User: The target is the WWE domain of the human probable E3 ubiquitin-protein ligase DTX2.

Target sequence: HLFPQHSAPGRGVVWEWLSDDGSWTAYEASVCDYLEQQVARGNQLVDLAPLGYNYTVNYTTHTQTNKTSSFCRSVRR

Starting minibinder: DEEEAEAAAEEAAGDVELSEEELRQIRRFGRELARYLRRNRSRISRPLRMNIRDTLAYYKQHRRSRSARARRRLLRVLRKVRRAVLAQ

Computed backbone of the complex, before any changes:
């Protein structure tokens, strides 16, 4: 328990966004799966509208952008 | 459609100062969204909750802007998200 724990290897990659309080918040699993699928296809800009979200995720700038306000948040893999 | 008309009006206004009513709406809608999120967090869908959260952060960044254009865009954003909330 002295070592940090992380997601089990078989669960796939977790994507996170930076919350206003400075903490990283995980995306839902369906969003993480979708982002991984789009990364595998080579897409640099992913629209989350198919999942009901009003965001794009840009893998080059590591940002999530709100399509209404253009407000950005950092994302990480 | 109303969204197109609002965007056109925003562009046409340019640097024209906001009216007192428009300034009151910015403050009122910002507070309304904050209260709504606080009181209804568990009942709001995650996509809408995240959009409200972004909108409040955007509001905090721009509510004291000297630019009339920036404040008018803020009002348009607040109105749009408020309409989404009321449609729940």
């Amino acid at each position: 328990h002295l070592f940090p724990q992380h997601s089990a290897p078989g669960r796939g990659v977790v994507w996170e966004w930076l919350s206003d309080d400075g903490s990283w918040t995980a995306y839902e699993a369906s969003v993480c799966d979708y982002l991984e699928q789009q990364v595998a296809r080579g897409n640099q800009l992913v629209d989350l509208a198919p999942l009901g979200y009003n965001y794009t995720v840009n893998y080059t700038t590591h940002t999530q952008t709100n399509k209404t306000s253009s407000f950005c948040r950092s994302v990480r893999r | 459609d109303e969204e197109e008309a609002e965007a056109a009006a925003e562009e046409a206004a340019g640097d024209v100062e906001l009216s007192e009513e428009e300034l009151r709406q910015i403050r009122r809608f910002g507070r309304e969204l904050a209260r709504y999120l606080r009181r209804n967090r568990s009942r709001i869908s995650r996509p809408l909750r995240m959009n409200i959260r972004d909108t409040l952060a955007y509001y905090k960044q721009h509510r004291r802007s000297r630019s009339a254009r920036a404040r008018r865009r803020l009002l348009r954003v607040l109105r749009k998200v408020r309409r989404a909330v009321l449609a729940q």

Advisor: Every effect comes from comparing predicted interfaces, so structures and outcomes alike are computed, not measured.

User: What do N51L and D54V do in the binder's third helix?

Advisor: They are computed to be strongly unfavorable against the starting baseline. Binder Asn51 and Asp54 originally hydrogen-bond to target Tyr55 and Asn66, and Asp54 forms a salt bridge with target Arg73. Hydrophobic side chains cannot make these bonds, which may explain why no reliable pose emerges.

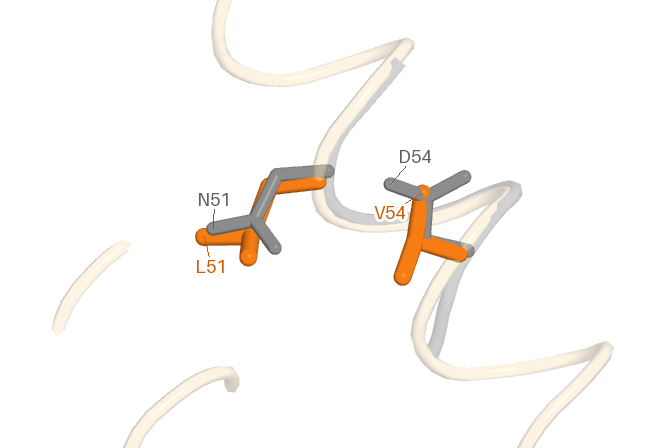
D54V and N51L, with the old binder overlaid on the new pose, old side chains gray, new ones orange and no target residue (otherwise blue) near enough to draw. Each close-up shows one of several predicted models, with close polar atoms joined by dashes; the text counts only contacts that most of the models share.

User: What about N51M with A57Q?

Advisor: This pair is also computed to be strongly unfavorable, leaving the binder's placement uncertain. Methionine removes the amide at 51, while glutamine may crowd target Phe71, where the small binder Ala57 rests. Either could be responsible.

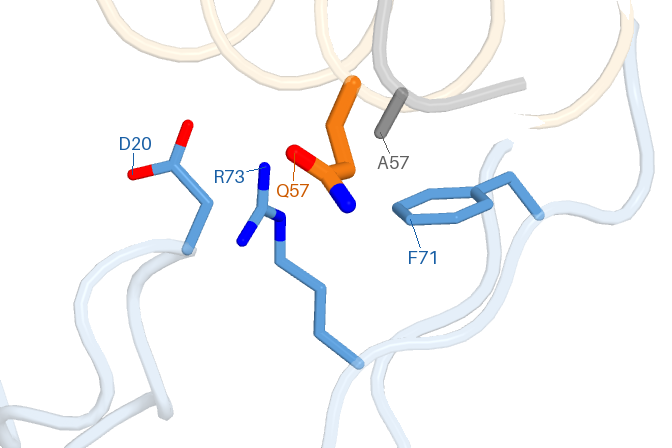
A57Q beside target Asp20, Phe71 and Arg73.

User: And R53D with D54E?

Advisor: The computed effect is highly unfavorable, with no dependable pose. Binder Arg53 only grazes target Trp17 and Arg73. Glutamate keeps the charge at 54, but its extra length may misalign the bonds aspartate makes, though R53D could also contribute.

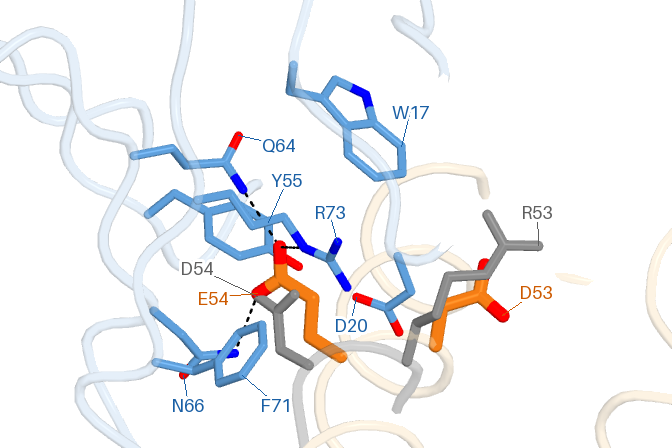
D54E and R53D with target Trp17, Tyr55, Asn66 and Arg73.

User: How does R46N fare?

Advisor: It is computed to be neutral, so the baseline stays. Both side chains lie against target Glu28, and asparagine adds a hydrogen bond to target Tyr53. Elsewhere, binder Arg73 bonds to the backbone of target Ser69, while binder Asp54 loses its packing against target Asn66. These shifts may offset one another.

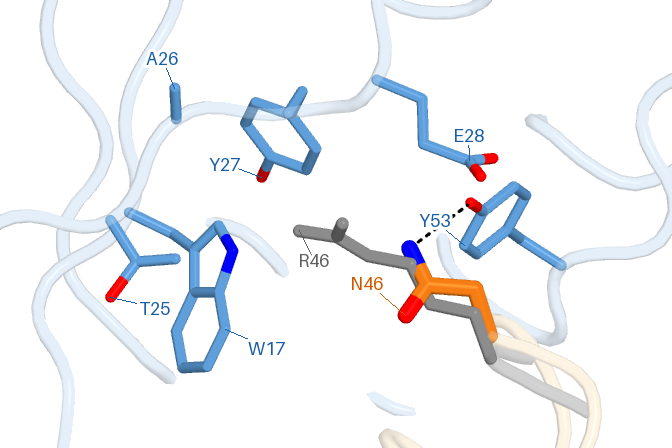
R46N near target Glu28 and Tyr53.

User: What happens with P47S and M50Y?

Advisor: Together they are computed to be very unfavorable, and the binder cannot be placed reliably. In the baseline, its Pro47 sits against target Gly52 and Tyr53, and its Met50 nestles among target Trp17, Tyr53 and Tyr55. Serine offers less nonpolar surface, and a rigid tyrosine may fit those rings less well than flexible methionine.

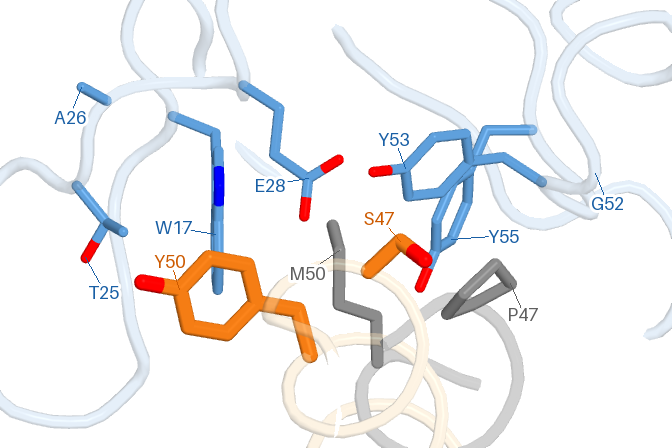
M50Y and P47S with target Trp17, Gly52, Tyr53 and Tyr55.

User: What does V77L do in the fourth helix?

Advisor: This change alone is computed to be strongly unfavorable. Binder Val77 meets the target loop at Thr68 and Ser69. Leucine may be too long for that spot, though there is no trustworthy pose to show it.

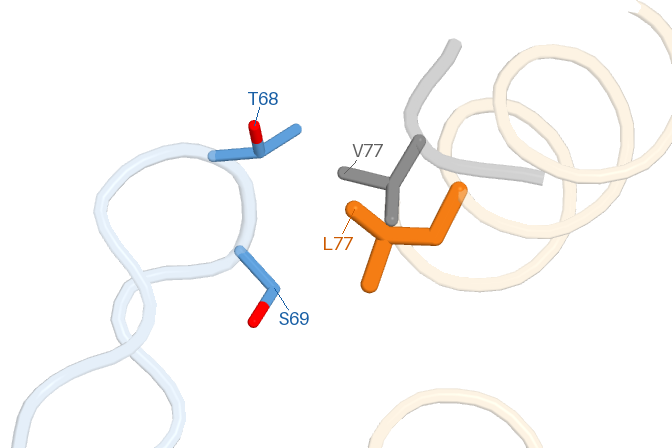
V77L beside target Thr68 and Ser69.

User: How about N51M with A57E?

Advisor: The design is computed to be highly unfavorable, with an uncertain pose. Binder position 51 again loses the amide suited to target Asn66, and a charged side chain replaces the alanine against target Phe71. Neither change is tested alone.

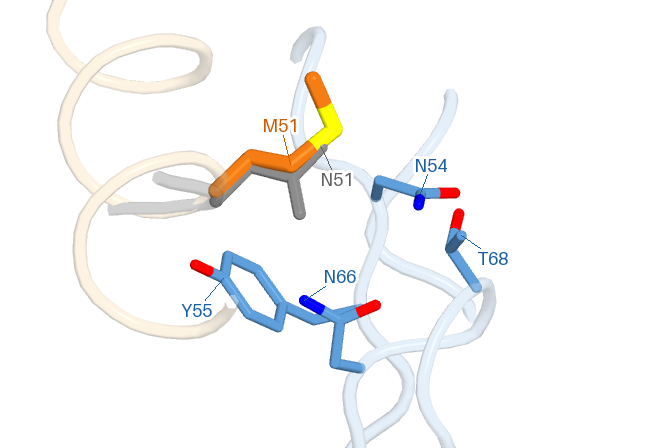
N51M with target Asn54, Tyr55, Asn66 and Thr68.

User: And E21S with R43S, in the second helix?

Advisor: Their computed effect is neutral, and they are not kept. Neither position makes lasting contact with the target before or after, which probably explains the tolerance.

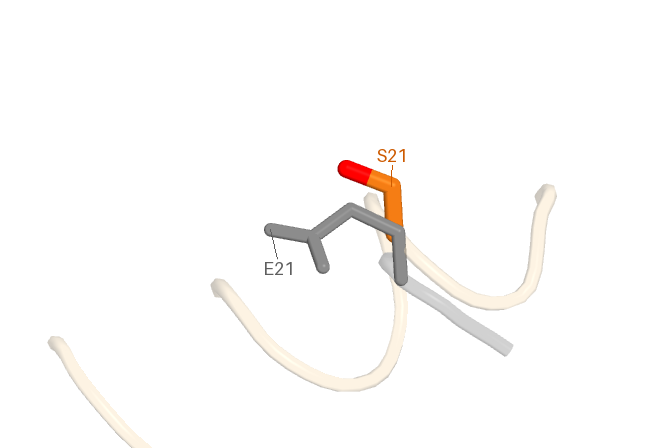
E21S, with no target residue near enough to draw.

User: What comes of M50L and D54Y?

Advisor: They are computed to be strongly unfavorable, yielding no credible pose. Branched leucine may fit the target's aromatic patch poorly, and tyrosine gives up the charge that pairs with target Arg73. Their contributions cannot be separated.

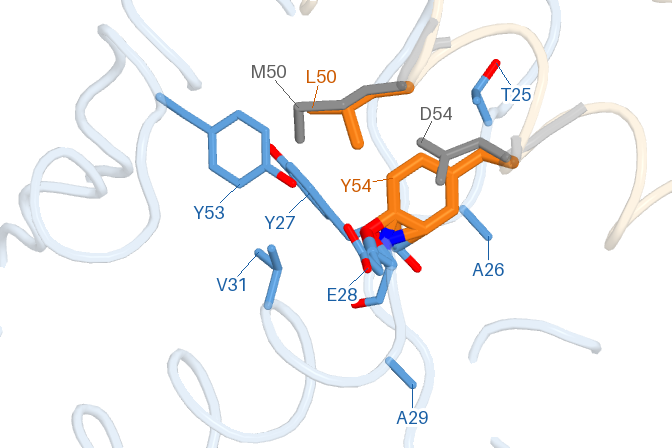
D54Y and M50L, with the old binder overlaid on the new pose, near target Tyr27, Glu28 and Tyr53.

User: What about N51Y with R53D?

Advisor: This combination is computed to be very unfavorable, and its placement is unresolved. A bulky ring may not fit where binder Asn51 bonds to target Tyr55 and Asn66, and aspartate at 53 could weaken the helix.

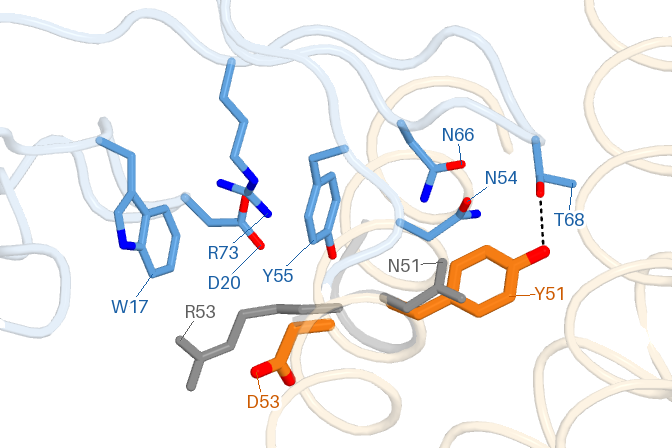
N51Y and R53D with target Trp17, Tyr55, Asn66 and Arg73.

User: How does N51Q fare?

Advisor: It is computed to be strongly favorable and becomes the baseline. Like asparagine, binder Gln51 makes a backbone hydrogen bond with target Tyr55 and also bonds to target Asn66, while binder Asp54 stops packing against that asparagine. The longer amide may reach its partners more comfortably, but the contacts alone do not explain so large a gain.

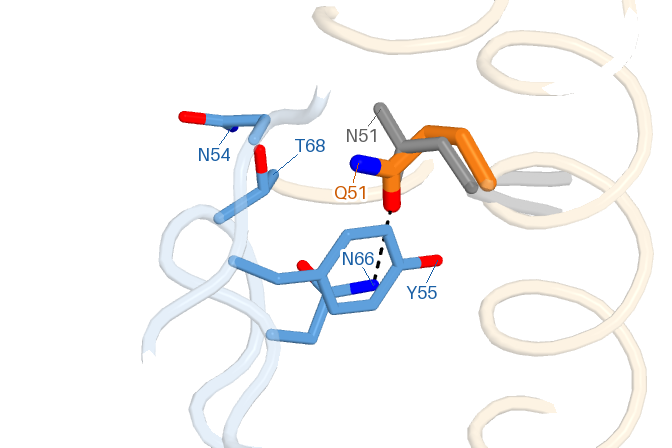
N51Q with target Asn54, Tyr55, Asn66 and Thr68.

User: What do E3D and R53E do on that baseline?

Advisor: The pair is computed to be favorable, and both carry forward. Binder position 3, in the first helix, has no stable contact in either design. Binder Glu53 brushes target Trp17 and Arg73, as arginine does, plus target Asp20, and binder Gln51 now packs against target Tyr55. Reversing the charge may relieve repulsion from target Arg73, though neither change is isolated.

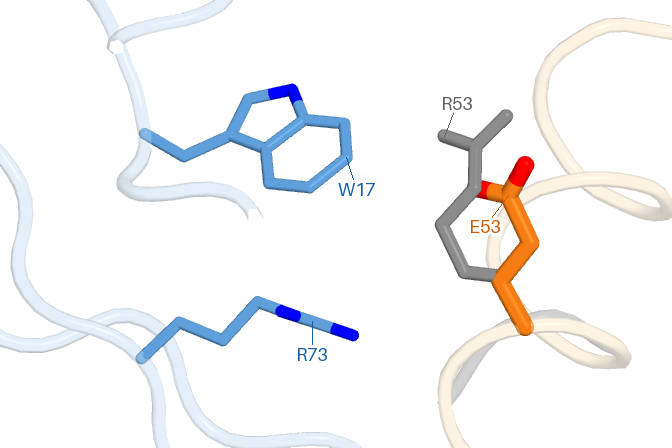
R53E near target Trp17 and Arg73.

User: And R46M with P47Y?

Advisor: These are computed to be unfavorable, so the baseline stands. Binder Met46 keeps contact with target Glu28 and Tyr53 and adds Trp17 and Tyr27, but loses arginine's hydrogen bond to the target's Ala26 backbone. Binder Tyr47 trades target Gly52 for Tyr55 and bonds to the target's Asn54 backbone.

Binder Arg49 also gains bonds to target Ser19 and Thr25, and binder Met50 reaches target Tyr27. However, Met50 and Gln51 both lose their backbone hydrogen bonds with target Tyr55, and Gln51 its packing there. Those central losses plausibly outweigh the additions.

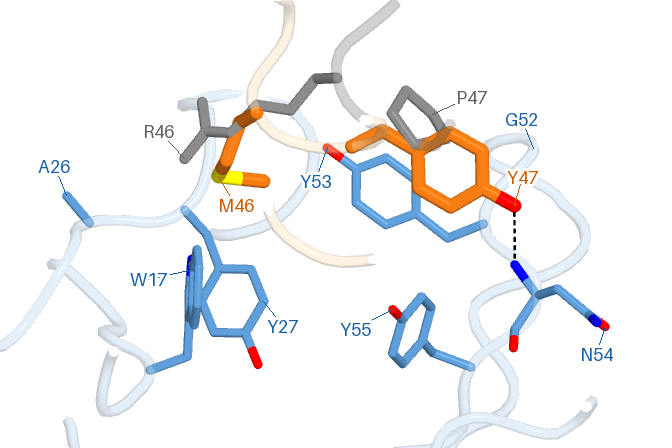
R46M and P47Y with target Trp17, Tyr27, Tyr53, Asn54 and Tyr55.

User: What happens with Y58L and Y59F?

Advisor: The computed effect is slightly favorable, making this the baseline. Binder Leu58 still rests on target Phe71 but leaves target Ser69, while position 59 has no persistent contact either way. Binder Arg76 gains a hydrogen bond to the target's Thr68 backbone, and binder Asp54 and Gln61 lose packing against target Tyr55 and Phe71, respectively. Leucine seems sufficient against that ring, but the source of the small gain is unclear.

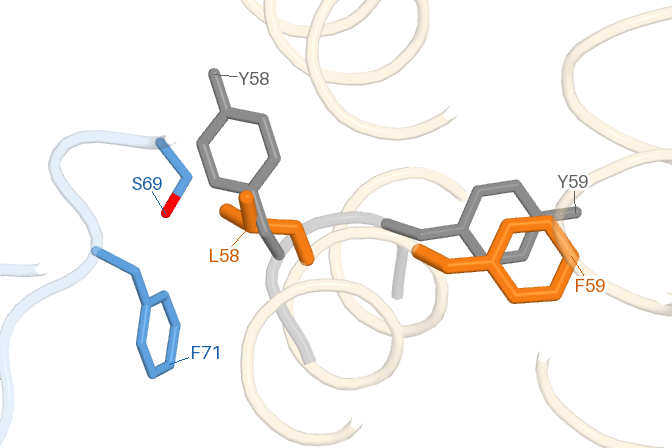
Y58L and Y59F near target Ser69 and Phe71.

User: Which design is best overall, and what does this target want?

Advisor: The best carries E3D, N51Q, R53E, Y58L and Y59F, together computed to be strongly favorable against the start.

Its sequence: DEDEAEAAAEEAAGDVELSEEELRQIRRFGRELARYLRRNRSRISRPLRMQIEDTLALFKQHRRSRSARARRRLLRVLRKVRRAVLAQ

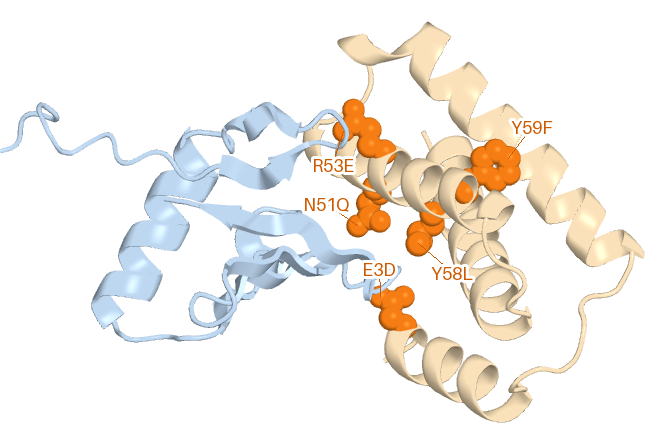
The final complex, with the target pale blue, the binder pale orange and side chains that differ from the start as orange spheres.

The predictions favor an interface carried by the binder's third helix. Pro47 and Met50 supply nonpolar surface for the target's Trp17, Tyr53 and Tyr55 patch. An amide at 51, preferably glutamine, and a short acid at 54 bond to target Tyr55 and Asn66, with the acid also pairing with target Arg73. Small Ala57 and hydrophobic Leu58 cover target Phe71, while the fourth helix's Val77 fits against target Thr68 and Ser69. Binder Glu53 is supported only jointly with Asp3, which bonds to target Asn54 in the final model.

The predictions disfavor leucine at 77 and, judging from paired changes, hydrophobic side chains at 51, larger polar ones at 57, replacing Pro47, Met50 or Asp54, and trading the backbone bonds with target Tyr55 for peripheral contacts.